How does a protein take hold of a surface that mixes acidic side chains with glycine-rich loops? Carboxylates are costly to pull out of water unless a charged or polar partner awaits them, while glycines offer little but backbone to fit against. This is the problem posed by our target, a Knr4/Smi1-like domain-containing protein from Pseudomonadota.

The target's sequence is: MINIPDYWLDFISKNNLSNKSFEIPDDFDLSGLGADFKVFARSEIDDETSNYYPGINVVKSGYIAVACCLCGSGDPYFINVNDGENGKLYRVYHDDNSIDIVVNNYKDILKFAEPEN

The starting binder, a nanobody, is: EVQVVESGGGLVQPGGSLRLSCAASGFTFSSGIKLIAWYRQAPGNQHERVAIIGRSGKEIYRDSVKGRFTISRDNAKNTGYLQMNSLKSEDTAVYYCATPKRGYSHNYYDDYYWGQGTQVTVSS

The predicted pose of the binder on its target:
């Protein structure tokens, strides 16, 4: 069982983000691939971080999976507990565990929330 | 329905070049194609991602092909390309073009539209 930071849980609860989809425009996505994702509910964070790659490989470095990719090959999105509140949103590539920054403050995703379907 | 068709495979000597094409068509959704990926599979091995190109042109390569392969795309035609130079016997594989579906699973085969593949054989 991983320890999910209270600031992330508060962020998703306060803004009702569980299971919401986001599309960050290419100009704002620092990784450059286009970031299209759905934010995990709490139980999914623990499962994805602990039971699936790349979460298994990167959790010891402080990465916690917080969103699933909707436009890629299962390269989920992560925060890092060492960044603390207002830290970066990352994507971690499942095939080599390399890491790109998507946005410098994960709260900026609120600018890009898509309507629920 | 989105269809993906690869072409350009063949037999080439070590040090040679090939250019693969990936034509995507038939999409009926407004989001368009976010990225184009090339995978390859040699007999008895799992698929491995060779290169990926995002809509904005960001390119990511497997280390073993960096400097030899160049991925590109033509967004107006929904077509991707993989220029393969300085080919080695270890590059022998079936090459697959892939583009993502909307959705998520833990099985990347389910998360992509796949072509049928094109054989690349590097042999002296």
């Amino acid at each position: 069982m991983i320890n999910i930071p209270d600031y992330w849980l508060d962020f998703i609860s306060k803004n009702n983000l569980s299971n919401k989809s986001f599309e960050i425009p290419d100009d704002f996505d620092l990784s450059g691939l286009g970031a299209d994702f759905k934010v995990f509910a709490r139980s999914e964070i623990d499962d994805e971080t602990s039971n699936y790659y790349p979460g298994i490989n990167v959790v010891k470095s402080g990465y916690i999976a917080v969103a699933c990719c909707l436009c890629g090959s299962g390269d989920p999105y992560f925060i890092n507990v060492n960044d603390g509140e207002n830290g970066k949103l990352y994507r971690v590539y499942h095939d080599d565990n390399s890491i790109d920054i998507v946005v410098n403050n994960y709260k900026d995703i609120l600018k890009f929330a898509e309507p629920e379907n | 329905e989105v269809q993906v068709v690869e072409s350009g495979g063949g037999l080439v000597q070590p040090g040679g070049s090939l250019r693969l094409s990936c034509a995507a068509s038939g999409f009926t959704f407004s989001s368009g194609i976010k990225l184009i990926a090339w995978y390859r599979q040699a007999p008895g091995n799992q698929h491995e991602r060779v290169a990926i190109i995002g809509r904005s042109g960001k390119e990511i390569y497997r280390d073993s092909v960096k400097g030899r392969f160049t991925i590109s795309r033509d967004n107006a035609k929904n077509t991707g390309y993989l220029q393969m130079n300085s080919l080695k016997s270890e590059d022998t594989a079936v090459y697959y073009c892939a583009t993502p579906k909307r959705g998520y699973s833990h099985n990347y085969y389910d998360d992509y539209y796949w072509g049928q593949g094109t054989q690349v054989t590097v042999s002296s």

Numbering runs sequentially along each chain and follows no antibody scheme. All structures and outcomes here come from computation, not from experiment. Each trial makes substitutions in the template, the best nanobody so far, and is judged against it.

In CDR1, K34 forms a salt bridge with target E23 and rests against C71. In CDR3, Y104 hydrogen-bonds to target E48 and lies on C68. What is your verdict on K34->L/Y104->H: tighter, looser or the same predicted binding?

Looser, by prediction. The variant cannot be placed reliably on the target, so there are no new contacts to read. Losing a positive charge beside an acid plausibly hurts, but either substitution could be responsible.

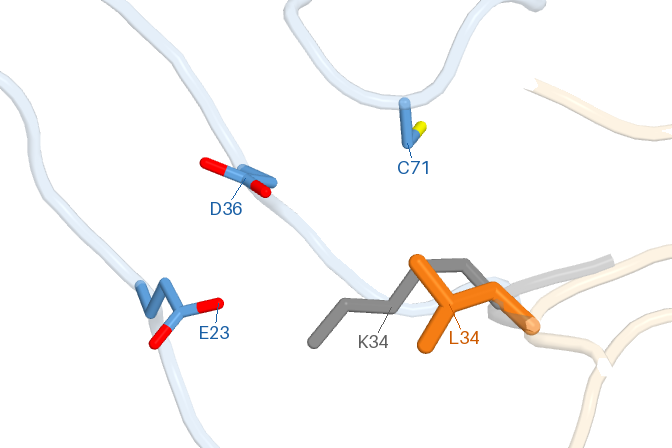
K34->L is shown with target E23, D36 and C71, with the old side chain gray, the new one orange and target residues blue. Throughout, dashed lines are the polar contacts of just the one model drawn; the text counts only contacts that most of the models share.

In CDR3, G103 only grazes target C69 and L70, and D111 only grazes G72 and G74. What does G103->R/D111->W do to target engagement?

Stronger engagement is predicted, and this becomes the template. R103 remains peripheral, but W111 settles against target G74. Binder I52 and R102 gain packing on target L33 and D36 respectively, while binder K34, S56 and Y112 lose some. A flat indole suits exposed glycine backbone, and both substitutions make the binder more positive toward an acidic site, so neither can claim the credit alone.

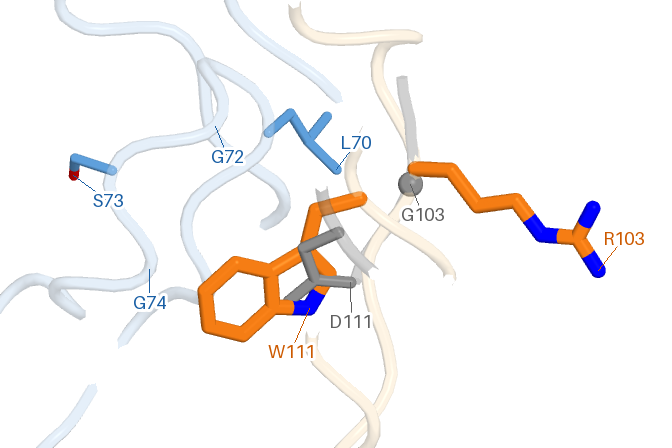
G103->R/D111->W is shown with target L70, G72, S73 and G74.

H106, also in CDR3, hydrogen-bonds to target E48 and leans on both E48 and Y52, while W111 covers target G74. Would you say H106->R/W111->N pushes affinity up or down?

Down, as computed, so the template stays. R106 forms salt bridges with target D47 and E48 and still meets Y52. N111 holds no lasting contact, although binder Y108 now reaches target G74 and H94. Apparently the new salt bridges cannot repay the loss of the histidine, the tryptophan or both.

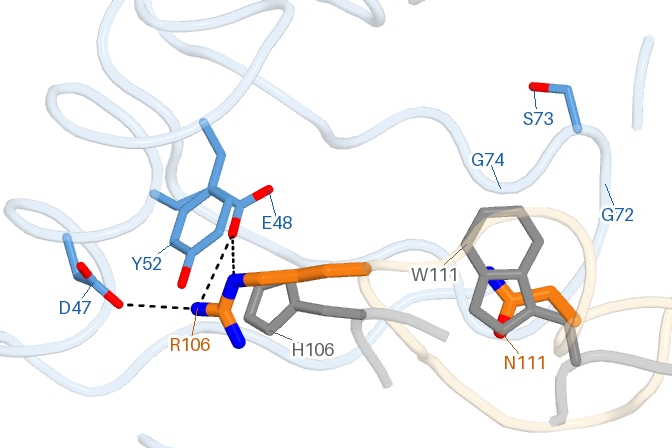
H106->R/W111->N is shown with target D47, E48, Y52 and G72 to G74.

G54 in CDR2 just brushes target L33. Does G54->N bring stronger binding than the template's?

No, modelled binding weakens greatly. N54 presses on target L33 and hydrogen-bonds to the backbone of G32 and L33, but binder R55 loses its salt bridge to target D26, and binder L35 and R102 lose packing. Making room for a side chain here probably displaces more valuable contacts.

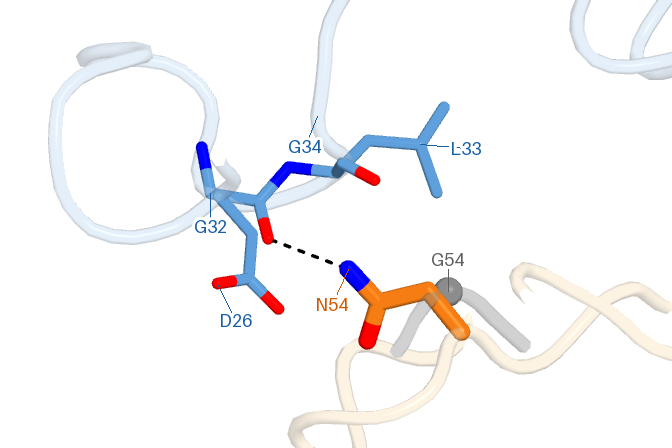
G54->N is shown with target D26, G32, L33 and G34.

In this template, Y104 lies on target C68, and H106 engages target E48 and Y52. In which direction does Y104->N/H106->K shift affinity?

Steeply downward, the prediction says. No dependable bound structure emerges to explain why. Both rings are removed together, and one possible reading is that a flexible positive charge cannot stand in for their shape.

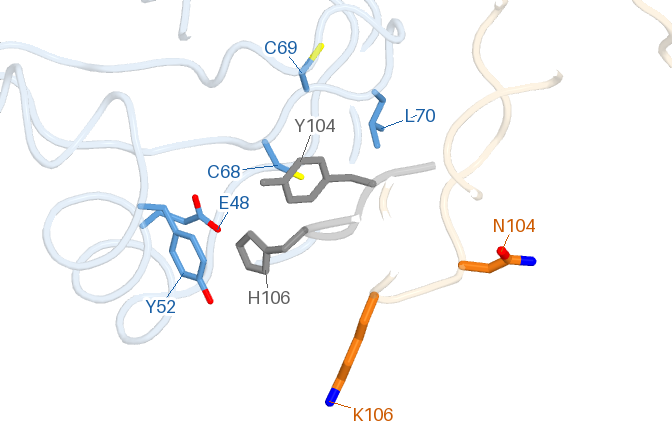
Y104->N/H106->K is overlaid on the template's pose, with target E48, Y52, C68, C69 and L70.

L35 in CDR1 nestles among target L33, G72 and S73. Y112 in CDR3 lies against target G72 and hydrogen-bonds to its backbone. Does L35->I/Y112->P weaken binding?

Yes, and the predicted loss is large. I35 keeps target L33 but exchanges G72 and S73 for C71, P112 scarcely reaches G72, and binder R102 loses its packing on target D36 and L70. Both substitutions draw back from target G72, which may be the shared cost.

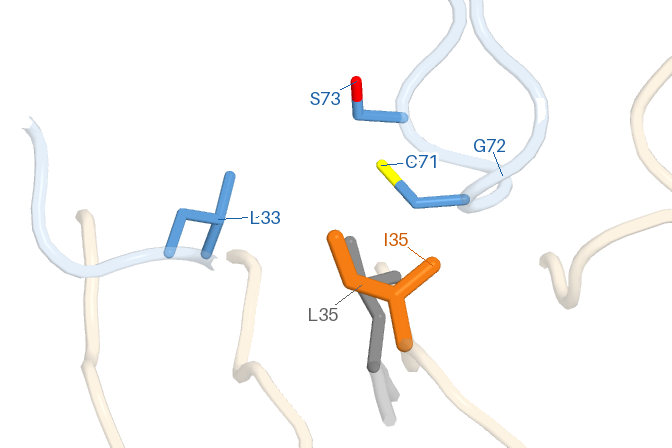
L35->I is shown with target L33, C71, G72 and S73.

S56 in CDR2 hydrogen-bonds to the backbone of target G32. Is binding tighter, looser or the same with S56->G?

Tighter, by prediction, and the substitution is carried forward. G56 bonds to target G32 through its own backbone, and binder R55 gains packing on target D26, though binder K58 gives up contacts with target S31 and G32. The hydroxyl seems dispensable, and the way the loop sits may matter more.

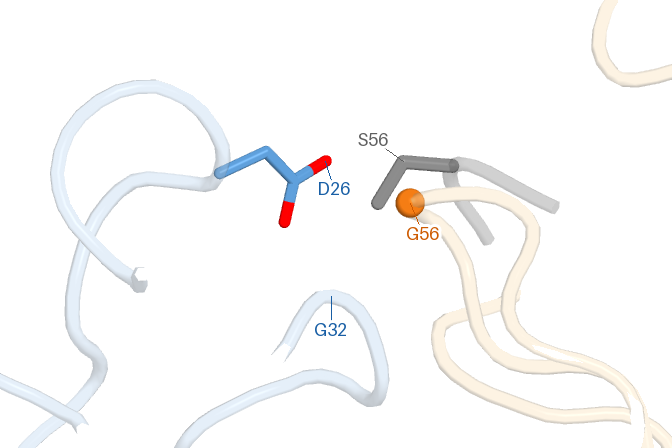
S56->G is shown with target D26 and G32.

G56 now meets target G32 backbone to backbone. What consequence for engagement do you expect from G56->P?

Stronger engagement is computed, giving a new template. The proline ring fits against target D26, G32, L33 and G34. Binder R55 loses its packing on D26, but binder K34 gains a salt bridge to that acid, a hydrogen bond to the backbone of target I24 and contact with target G34. Proline probably fills a shallow hollow while stiffening the loop.

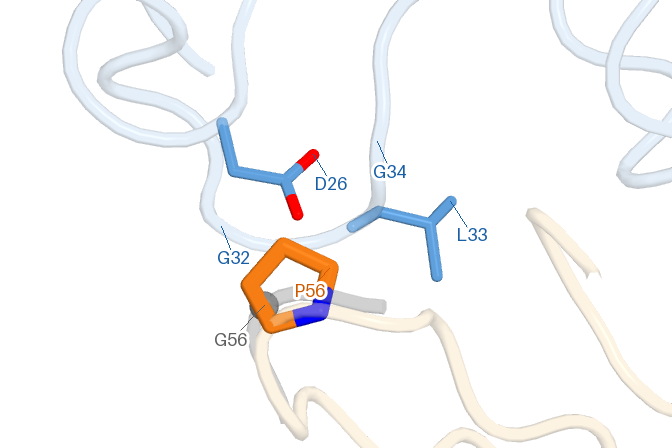
G56->P is shown with target D26, G32, L33 and G34.

With P56 seated on those residues, binder L35 lies against target C71, G72 and S73. In your opinion, does L35->R/P56->M move affinity up or down?

Far down, in the model. R35 hydrogen-bonds to the backbone of target G34 but comes close to target R91. M56 touches only target D26, and binder K34 loses its newly gained contacts. Repulsion between the arginines and loss of the proline's fit may both contribute: even an acidic site can have positive spots.

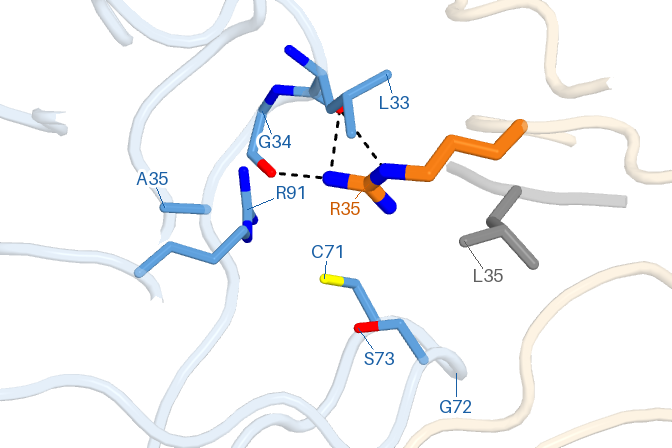
L35->R is shown with target L33, G34, A35, C71, G72, S73 and R91.

Binder H106 still hydrogen-bonds to target E48 and rests on Y52. Does H106->Y bind more strongly than the template?

No, predicted binding is much weaker, and no trustworthy pose is found. Since this substitution comes alone, an aromatic ring is evidently not enough here. Perhaps only the compact imidazole, among the side chains tried, has the right reach for both partners.

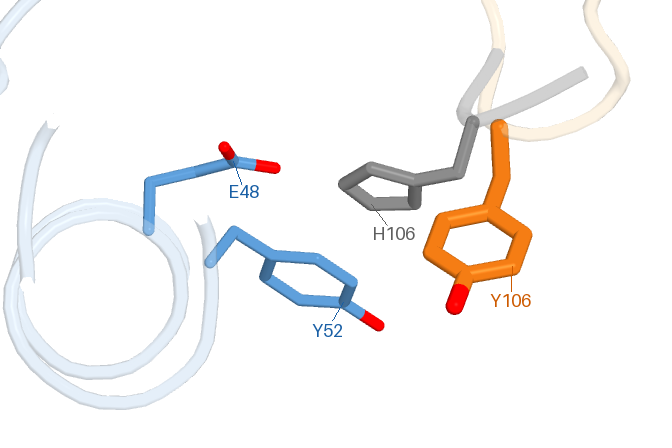
H106->Y is overlaid on the template's pose, with target E48 and Y52.

Return to binder L35, against target C71, G72 and S73. Which way does L35->F shift affinity?

Downward, by a wide computed margin. F35 keeps target G72 and S73 but loses C71. Despite gains elsewhere, binder K34 lets go of target I24 and D26, and framework R49 loses its hydrogen bond to target S73. The ring is probably too bulky for a space that suits leucine.

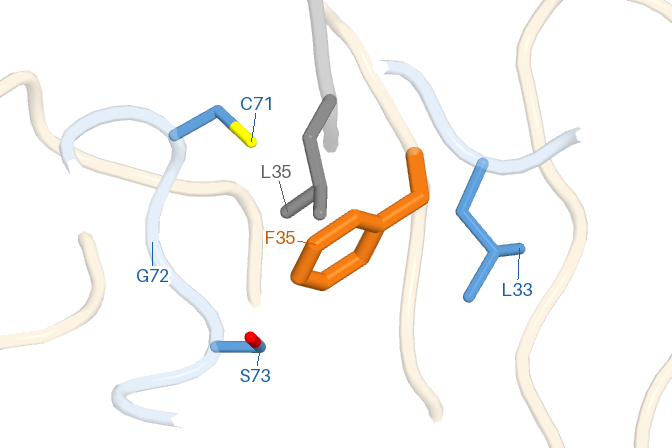
L35->F is shown with target L33, C71, G72 and S73.

I52 in CDR2 contacts target L33 and S73, while Y104 covers target C68. Does I52->R/Y104->P weaken binding?

Yes, severely, according to the prediction. Without a reliable pose, the contacts offer no explanation. A charge in a packed position and a proline in CDR3 are both plausible causes.

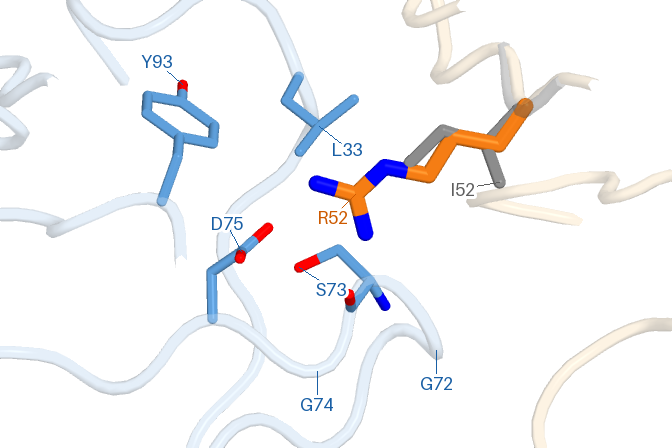
I52->R is overlaid on the template's pose, with target L33, G72 to D75 and Y93.

Binder G54 still makes only glancing contact with target L33. What is the verdict on G54->W: tighter, looser or unchanged?

Much looser, as modelled. W54 lies against target L33 and S73, but binder K34 loses target I24 and D26, and binder R55 loses its salt bridge to target E23. Asparagine and tryptophan both gain local contacts at their neighbours' expense, suggesting that this position has no room to spare.

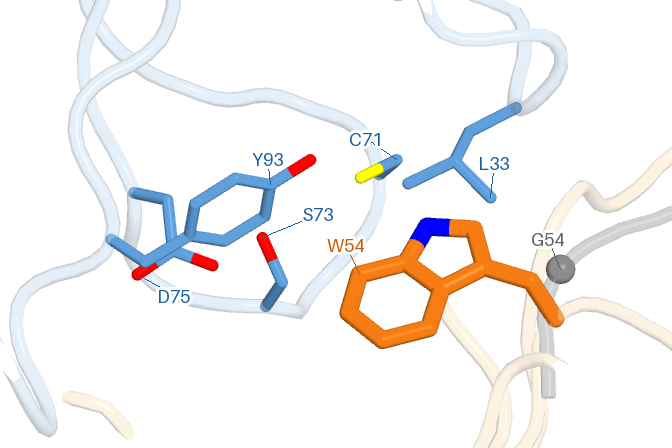
G54->W is shown with target L33, C71, S73, D75 and Y93.

Binder R103 hardly reaches target L70, and its neighbour Y104 sits on target C68. What follows for engagement from R103->I/Y104->L?

Far weaker engagement is expected. L104 touches target C68 and L70, I103 finds no stable partner, and binder K34 loses target I24, D26 and G34. The cost may lie in the missing ring or in the missing charge, which can attract acids from a distance.

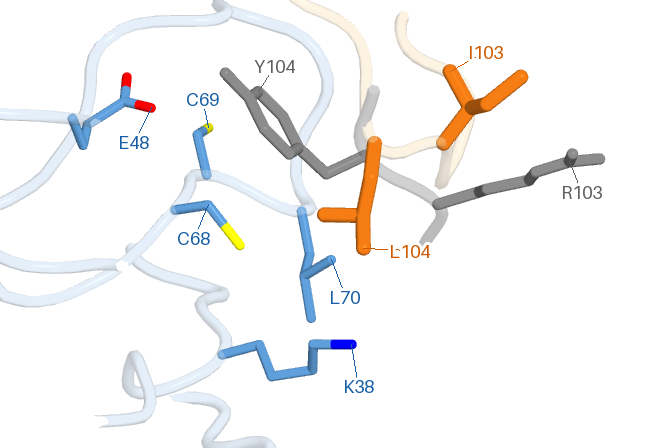
R103->I/Y104->L is shown with target K38, E48, C68, C69 and L70.

In CDR2, P56 fits against target D26 and G32 to G34, and I60 spans target L33 and Y93. Would you expect P56->K/I60->L to send affinity up or down?

Sharply down, by computation. K56 gains a salt bridge to target D27 and a hydrogen bond to the backbone of D26, but leaves G32 to G34. L60 keeps only target Y93, and binder K34 and L35 lose contacts. Close fit here seems worth more than an added ion pair.

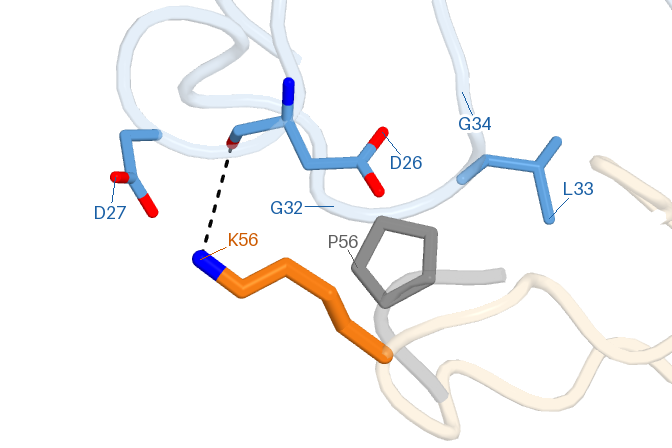
P56->K is shown with target D26, D27, G32, L33 and G34.

Now take binder Y104, resting on target C68, by itself. Does Y104->P give stronger binding than the template?

No, predicted binding falls a long way. P104 merely skims target K38, C68 and L70, and no contact is lost elsewhere. That points to the tyrosine's own packing, although proline may also strain the loop.

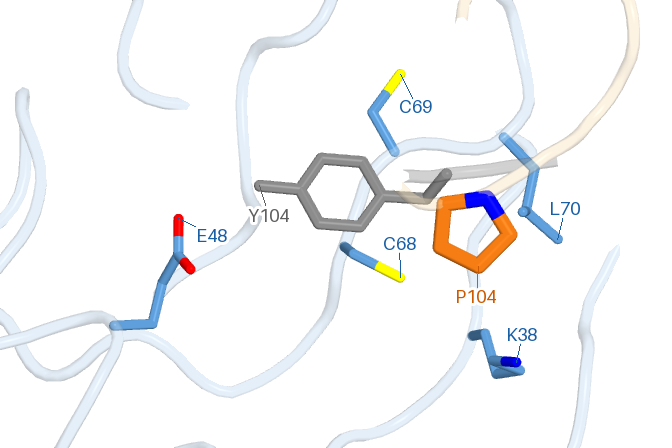
Y104->P is shown with target K38, E48, C68, C69 and L70.

R102 in CDR3 forms salt bridges with target D36 and E114 and lies along D36 and L70. Binder P56 covers target D26 and G32 to G34. In which direction does P56->K/R102->P take affinity?

Downward, and the predicted drop is large. P102 has no salt bridges and little contact with target L70, while K56 retains only target D26. Binder K34 trades target D26 for D36, and binder R49 pairs with target D75, apparently too little to offset the lost ion pairs and packing.

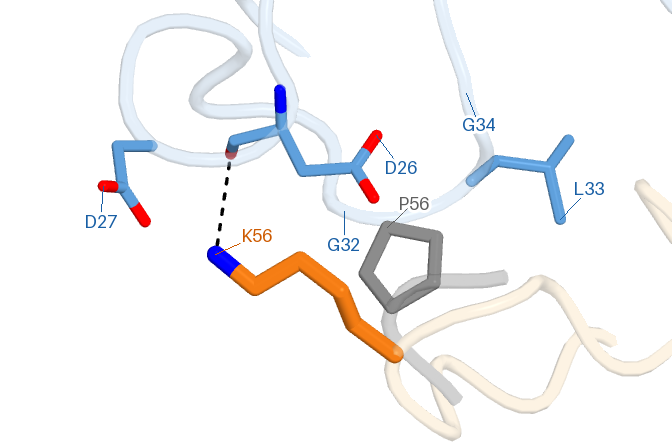
P56->K is shown with target D26, D27, G32, L33 and G34.

The best design is therefore the template from the eighth trial. It carries S56->P/G103->R/D111->W and is predicted to bind far better than the starting nanobody, with a confidently modelled interface.

Its sequence is: EVQVVESGGGLVQPGGSLRLSCAASGFTFSSGIKLIAWYRQAPGNQHERVAIIGRPGKEIYRDSVKGRFTISRDNAKNTGYLQMNSLKSEDTAVYYCATPKRRYSHNYYDWYYWGQGTQVTVSS

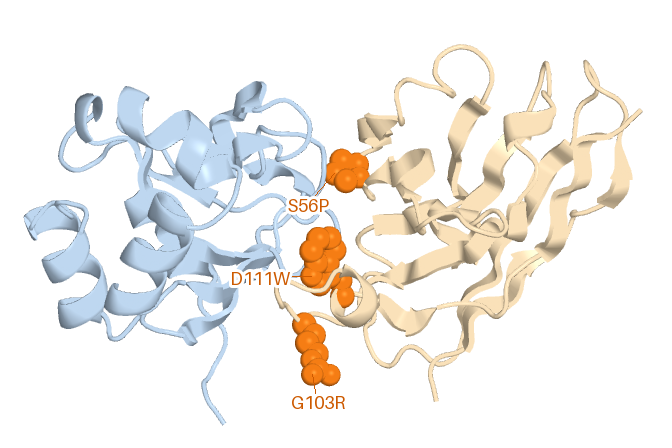
The final complex is shown with the target pale blue, the binder pale orange and the substituted side chains P56, R103 and W111 as orange spheres.

What, then, does this target want? The predictions favor positive side chains placed where they meet its acids: binder K34 and R55 at target E23 and D26, R49 at target D95, K58 at target D100, and R102 at target D36 and E114. Against the target's glycine-rich loops they favor closely fitting nonpolar groups, namely leucine at binder position 35, proline at 56 and the isoleucines at 52 and 60, with glycine leaving room at 54. In CDR3 they favor Y104 on target C68, H106 at target E48 and Y52, and the rings of W111 and Y112 on target G74 and G72. The evidence is cleanest at binder positions 35, 54, 56, 104 and 106, which are varied singly, whereas R103 and W111 are supported only as a pair.

The predictions disfavor a side chain at 54, extra bulk at 35, long flexible residues at 56, and the replacements tried at 104 and 106. Above all, they argue against adding a hydrogen bond or salt bridge at the price of the surrounding fit.